A phenylalanine on one strand of the target, an FeS cluster biogenesis domain-containing protein from Desulfovibrionales, lies where a strand and the helix of a 66-residue minibinder both meet its surface. All structures and binding outcomes here come from computation, not measurement.

Target sequence: MISLTEEARKELEAYFEGKEKTPIRVYLAPGGCSGPRLALALDEPGEDDETSEDNGLTLCINKELAEKVGAVTVGMTHMGFVVESEIPLPSGGNGGGCSSCCGGCGSSGGCH

Starting binder: PPLWMMDILDKGGRSVVARAVLESNGRIRFTYRYADDESIPVPESLLEDRNLDMFMFMARRMLYNQ

Backbone model:
Amino acid sequence: MISLTEEARKELEAYFEGKEKTPIRVYLAPGGCSGPRLALALDEPGEDDETSEDNGLTLCINKELAEKVGAVTVGMTHMGFVVESEIPLPSGGNGGGCSSCCGGCGSSGGCH
Amino acid sequence: PPLWMMDILDKGGRSVVARAVLESNGRIRFTYRYADDESIPVPESLLEDRNLDMFMFMARRMLYNQ
Repeated sequence: MISLTEEARKELEAYFEGKEKTPIRVYLAPGGCSGPRLALALDEPGEDDETSEDNGLTLCINKELAEKVGAVTVGMTHMGFVVESEIPLPSGGNGGGCSSCCGGCGSSGGCH
Repeated sequence: PPLWMMDILDKGGRSVVARAVLESNGRIRFTYRYADDESIPVPESLLEDRNLDMFMFMARRMLYNQ
């Protein structure tokens, strides 16, 4: 099951304003410092995809991926669309780190 | 730190062929198969990709408050 926050839905509706709505895929993308992430793309669902409707938008996700991550919520941040899953992704990334690599949490490195 | 990034998939929809990145200074950078080489011009086929179009639309909104 895929849910949209109001912020994410507004951005998608703005994109599709005056256009044909295209199904939106949630997929697993390679990440940077944070490791792999769920991301969004415009694509048509296939036979191996689950589909969900949310306020006139059609979302899809690979069935196997959906089983691995559980419920998915699509939100919007200053970093763009963020996709959160009920089940944490099986990554060896540095999601808990507070180094200067990403997500400026250090005051000495000047991310701010 | 990038403001926005989006992967562009190949026509088969299985492999990332490019990543579009909106930098905090407002520049847009492309990396091909994770190679960071901004001197490479954007291929014509990539310009027609819906995902690039969506990225550009969103990037303009984030920069220009549209």

That phenylalanine is Phe81, and it initially touches the binder's Trp4, Met54 and Met58. Each variant is built from and compared with the parent sequence, meaning the best design so far.

## W4H

The W4H variant's predicted grip on the target is looser than before. Trp4, on the binder's first strand, rests against target Gly80 and Phe81, whereas the histidine variant cannot be placed reliably. A smaller, more polar ring probably covers this nonpolar patch poorly.

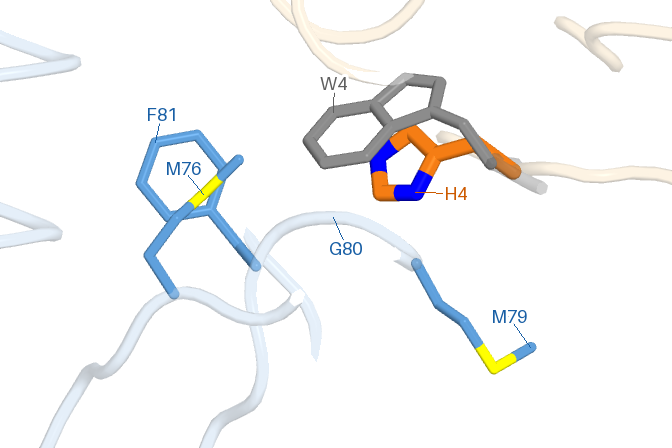
W4H, with the old side chain gray, the new one orange, and target Met76, Met79, Gly80 and Phe81 blue. Each close-up shows one of several predicted models, with close polar atoms joined by dashes; the discussion ignores those that don't recur across predictions.

## D7I

With D7I, predicted binding improves. The binder's first-strand Asp7 only grazes target Tyr27, Ala29 and Pro30, while isoleucine settles against Ala29, Arg37 and Ala39, whose hydrocarbon surfaces likely suit an uncharged side chain. The binder also shifts: its Met5 gains a backbone hydrogen bond with target Met79, its Met6 reaches target Phe81, and its Arg19 loses a hydrogen bond to target Pro30. D7I is carried forward.

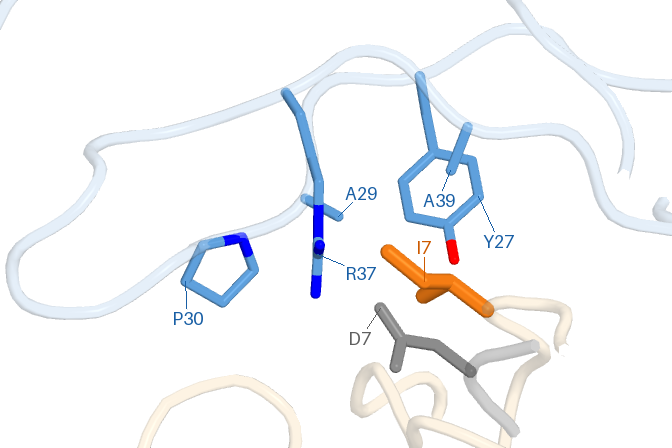
D7I beside target Tyr27, Ala29, Pro30, Arg37 and Ala39.

## M58F

The M58F variant's affinity is estimated to be close to that of the parent sequence. On the binder's helix, Met58 touches target Glu11, Leu12 and Phe81, and phenylalanine adds Tyr15 and Met76. The binder's Asp53 and Arg61 lose some packing, which may offset the gain. Met58 stays.

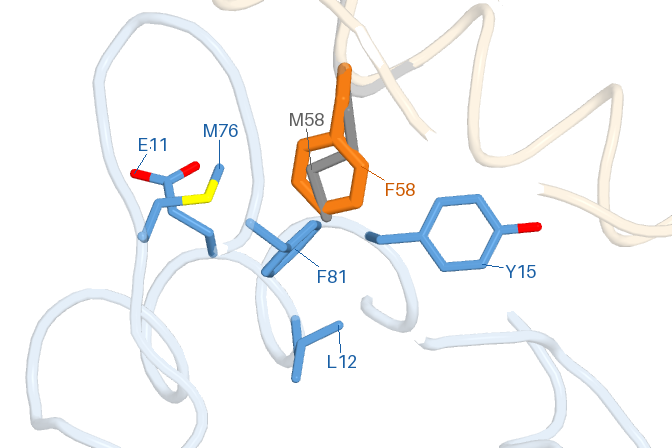
M58F among target Glu11, Leu12, Tyr15, Met76 and Phe81.

## R50K

Adding R50K to the binder should make little difference to binding. Arg50, on the helix, hydrogen-bonds to target Thr22 and forms a salt bridge with Glu44. Lysine keeps the charge but leans on target Thr22 and Leu42 instead, apparently an even trade. The swap is not kept.

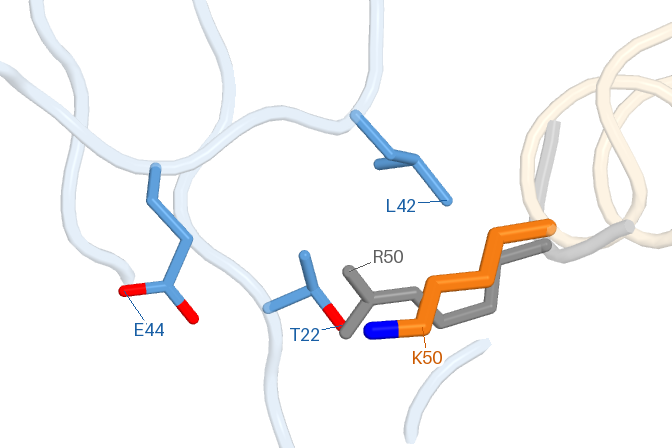
R50K near target Thr22, Leu42 and Glu44.

## L9V, V17I, R61W, Q66T

Together, L9V, V17I, R61W and Q66T yield a binder expected to grip less firmly than the parent sequence. The shorter Val9 no longer reaches target Ala41, and Trp61 replaces a salt bridge to target Glu11 with a hydrogen bond. Binder Thr66 loses glutamine's bond to the backbone of target His78, while binder Ile17 makes no lasting contact. Any of these changes could contribute.

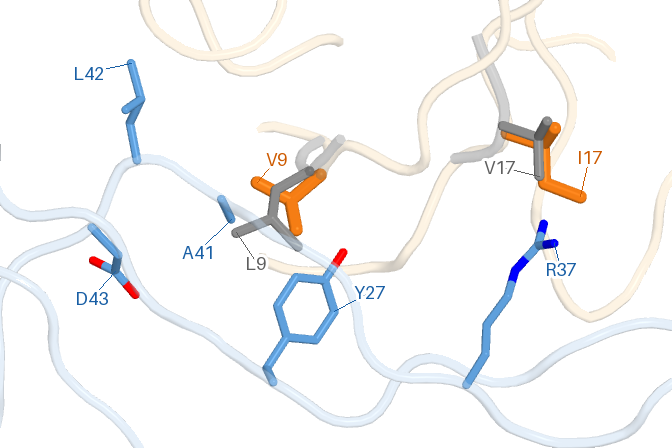
L9V and V17I with target Tyr27, Arg37, Ala41, Leu42 and Asp43.

## L3W, M54F, M58N, R61L

The modeled complex suggests that combining L3W, M54F, M58N and R61L loosens binding. On the helix, Phe54 reaches more of the target, but polar Asn58 keeps only target Phe81, and Leu61 cannot pair with the charge of target Glu11. Binder Trp3 finds no steady partner, and Met5 loses its backbone bond. The losses seem to outweigh the added packing.

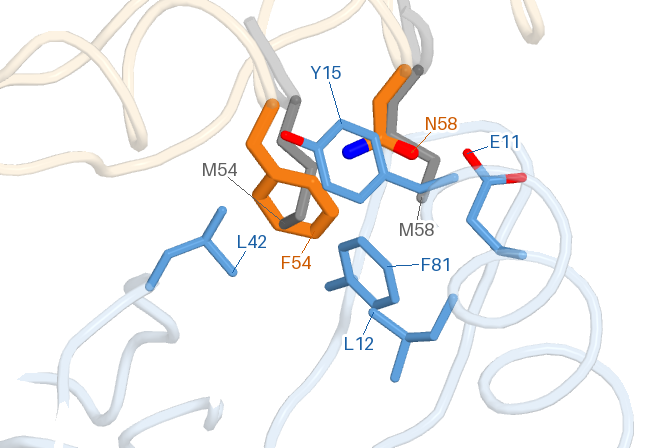
M54F and M58N with target Glu11, Leu12, Tyr15, Leu42 and Phe81.

## A35E, D36P, E38W, M54Q

With A35E, D36P, E38W and M54Q, the computed grip is far looser than before. In the parent sequence, loop residues Ala35 and Asp36 lie against target Pro30, Met54 meets target Tyr15 and Leu42, and binder Glu38 has no regular partner. The variant gives no trustworthy complex. Putting polar groups at nonpolar contacts is a plausible cause.

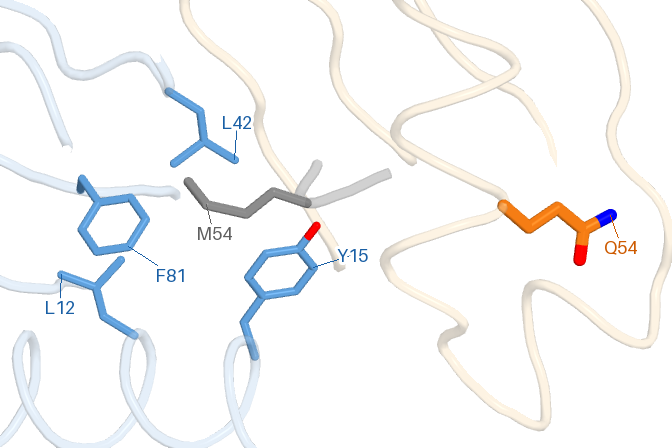
M54Q, laid onto the earlier design's pose, with target Leu12, Tyr15, Leu42 and Phe81.

## M6V, N51M, M54Y, M62Y

For M6V, N51M, M54Y and M62Y, the takeaway is that predicted binding deteriorates sharply. The original methionines cover target Phe81, Tyr15, Leu42, Glu11 and Met76, while binder Asn51 hydrogen-bonds to the backbone of target Leu42. No dependable binding position emerges afterward. Rigid tyrosines may fit badly where flexible chains sat, but no swap is isolated.

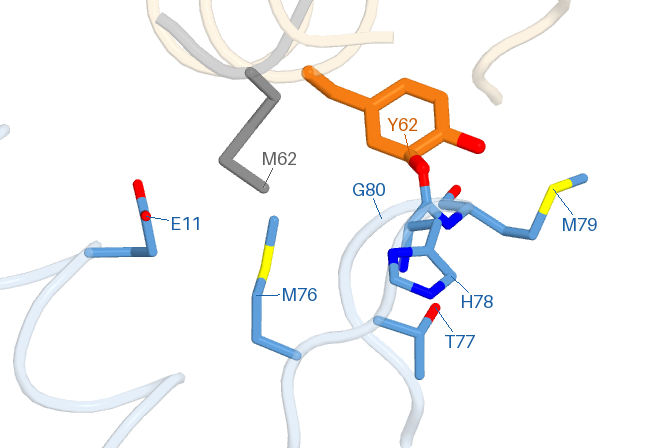
M62Y with target Glu11 and Met76 through Gly80.

## I7Y

The I7Y variant's affinity is estimated to be higher than that of the parent sequence. Tyrosine keeps the contacts with target Ala29, Arg37 and Ala39 and gains a backbone hydrogen bond to Tyr27, which the binder's Ser15 now touches too. The flat ring may seat the strand better across this surface. I7Y joins D7I's earlier gains in the new parent sequence, with tyrosine now at position 7.

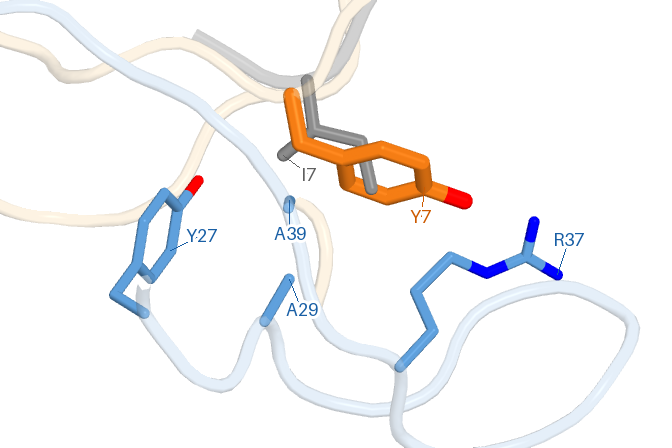
I7Y against target Tyr27, Ala29, Arg37 and Ala39.

## A35S, E38L, D53E, F57L

Adding A35S, E38L, D53E and F57L should make binding much weaker. On the parent sequence's helix, Asp53 hydrogen-bonds to target Tyr15, and Phe57 covers target Ala14 and Tyr15. The variant's placement is uncertain, so disruption there is only a guess, and the loop swaps may share the blame.

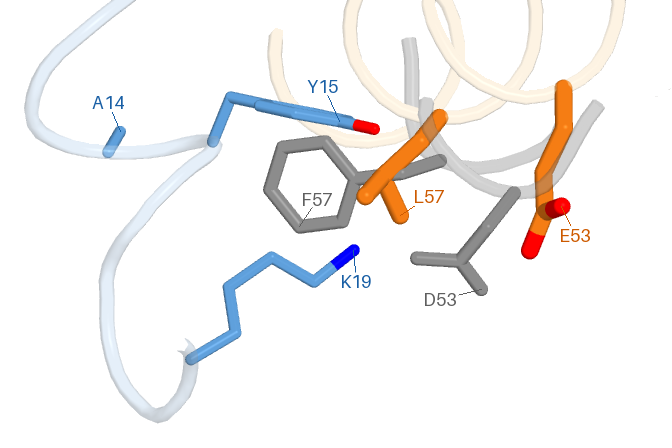
F57L and D53E near target Ala14, Tyr15 and Lys19.

## M58F alongside Tyr7

M58F, now in the Tyr7 background, yields a binder predicted to grip about as firmly as the parent sequence. The ring adds target Leu12, Tyr15 and Met76 to methionine's contacts with Glu11 and Phe81. Broader contact again brings no clear benefit, and the swap is set aside.

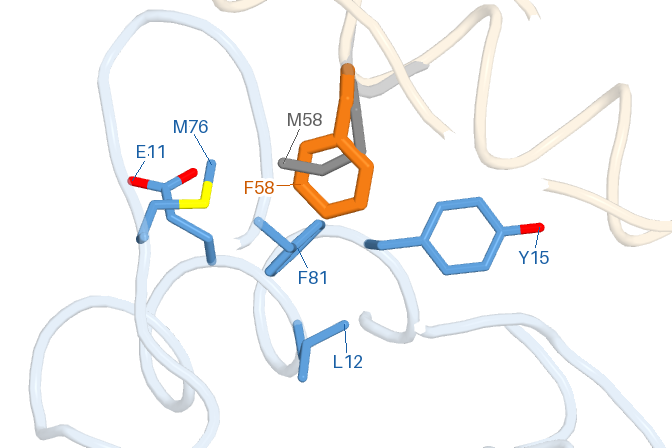
M58F with target Glu11, Leu12, Tyr15, Met76 and Phe81.

## L3M, Y7F, A35W, N51V

Modeling suggests that L3M, Y7F, A35W and N51V together loosen binding. Binder Phe7 loses target Ala29 and the backbone bond to Tyr27, and binder Val51 cannot make asparagine's hydrogen bond to target Leu42. Trp35 on the binder gains target Ala29, Gly31 and Arg37 in place of Pro30, while position 3 stays peripheral. The missing hydrogen bonds may be the cost.

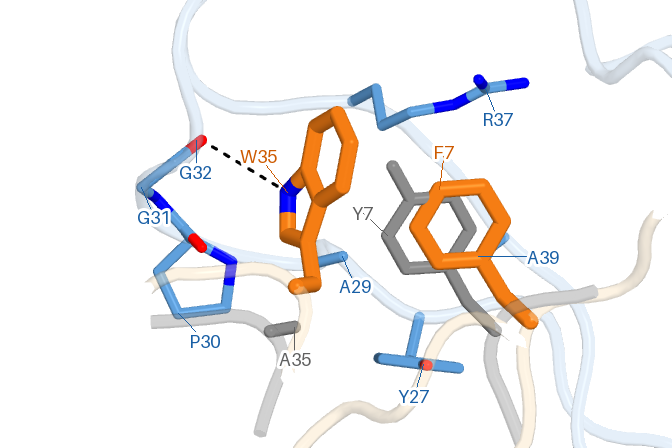
Y7F and A35W with target Tyr27, Ala29 through Gly32, Arg37 and Ala39.

## F57W

The F57W variant's modeled grip is about the same as before. Either ring on the binder's helix lies against target Ala14 and Tyr15, so the extra bulk finds no new partner. Phe57 stays.

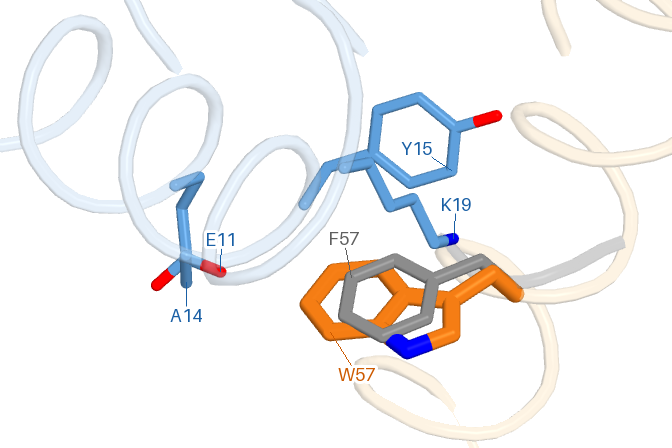
F57W beside target Glu11, Ala14, Tyr15 and Lys19.

## L9E

With L9E, computed binding deteriorates. Leu9, on the binder's first strand, touches target Tyr27, Ala41 and Asp43. Glutamate still meets Tyr27 and Ala41 but brings a negative charge close to Asp43, and binder Tyr7 loses its backbone bond. Repulsion between the acids is the likely cause.

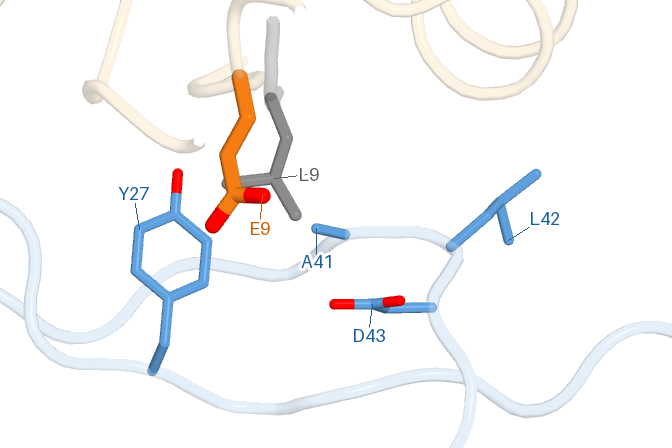
L9E near target Tyr27, Ala41, Leu42 and Asp43.

## W4L

The W4L variant's estimated affinity is lower than that of the parent sequence. Binder Trp4 now spans target Met76, His78, Met79, Gly80 and Phe81, whereas leucine reaches only Met79. Being nonpolar seems insufficient here without the breadth of a ring.

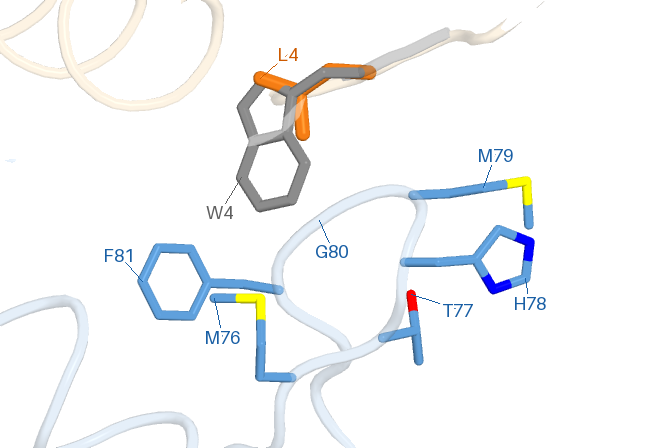
W4L with target Met76 through Phe81.

## M5P

Adding M5P to the binder is expected to weaken binding. Met5 pairs its backbone with that of target Met79. Proline still touches Met79, but the hydrogen bond disappears, as does the one from binder Tyr7 to target Tyr27. Proline lacks an amide hydrogen and constrains the backbone, which probably upsets the strand's alignment.

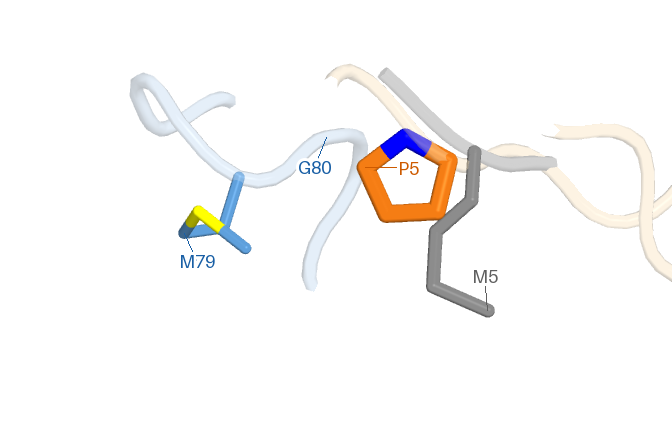
M5P beside target Met79 and Gly80.

## P1S, W4F, L46E, M58F

Combining P1S, W4F, L46E and M58F yields a binder predicted to grip far more firmly than the parent sequence, and all four swaps are kept. Binder Phe4 holds target Met76, Met79 and Gly80 but gives up His78 and Phe81. Binder Phe58 spreads over target Glu11, Leu12, Tyr15, Met76 and Phe81. The binder's loop residues Ser1 and Glu46 make no persistent contact.

M58F alone changes little, so the gain appears to need at least one other swap. The two rings may fit well together, but the contacts do not explain so large an effect.

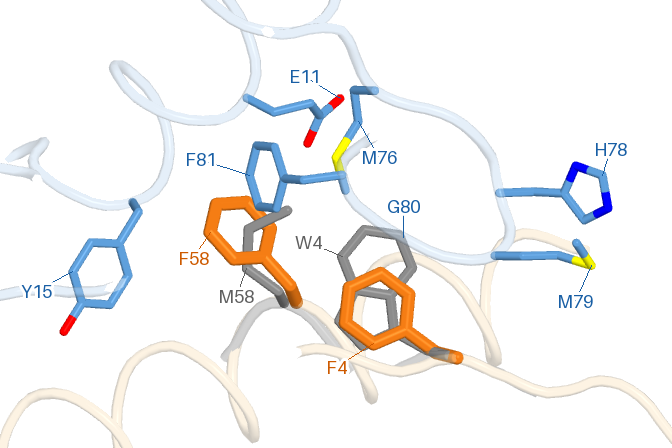
W4F and M58F with target Glu11, Tyr15, Met76 and His78 through Phe81.

## F4Y

The modeled complex suggests that F4Y greatly loosens binding. Tyrosine keeps target Met79 and Gly80 but loses Met76, and binder Tyr7 loses its backbone bond to target Tyr27. The added hydroxyl may be hard to accommodate in this largely nonpolar spot. Phe4 stays.

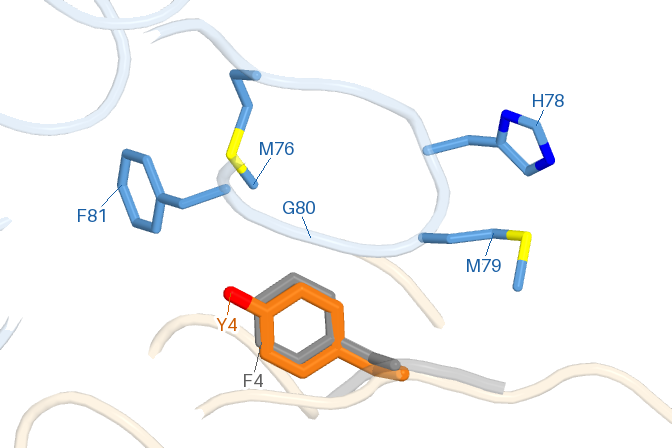
F4Y with target Met76 and His78 through Phe81.

## What the target wants

The best design overall carries P1S, W4F, D7Y, L46E and M58F. It is predicted to bind far better than the start, with a confidently modeled interface.

Final binder: SPLFMMYILDKGGRSVVARAVLESNGRIRFTYRYADDESIPVPESELEDRNLDMFMFFARRMLYNQ

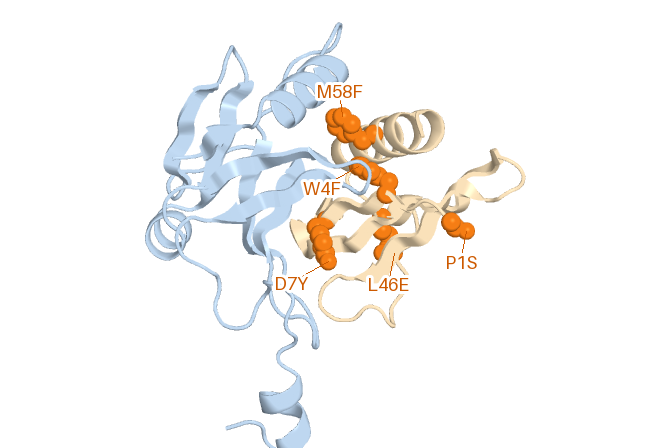
The final complex, with the target pale blue, the binder pale orange and side chains that differ from the start as orange spheres.

On the binder's first strand, the predictions favor a nonpolar aromatic ring at position 4 against target Met76, Met79 and Gly80. They also favor tyrosine at 7 across target Ala29, Arg37 and Ala39, and leucine at 9 beside target Tyr27 and Ala41. The strand's backbone should remain able to hydrogen-bond to target Met79 and Tyr27.

On the binder's helix, the favored design has nonpolar side chains at 54, 57, 58 and 62, covering the surface around target Tyr15, Met76 and Phe81. Binder Asn51, Asp53 and Arg61 supply polar links to target Leu42, Tyr15 and Glu11, respectively, though support for these comes only from grouped swaps. Lysine at 50 and tryptophan at 57 are tolerated.

The predictions disfavor histidine, leucine or tyrosine at 4, proline at 5, and an acid at 7 or 9. Extra contact is not enough in itself, as M58F alone shows.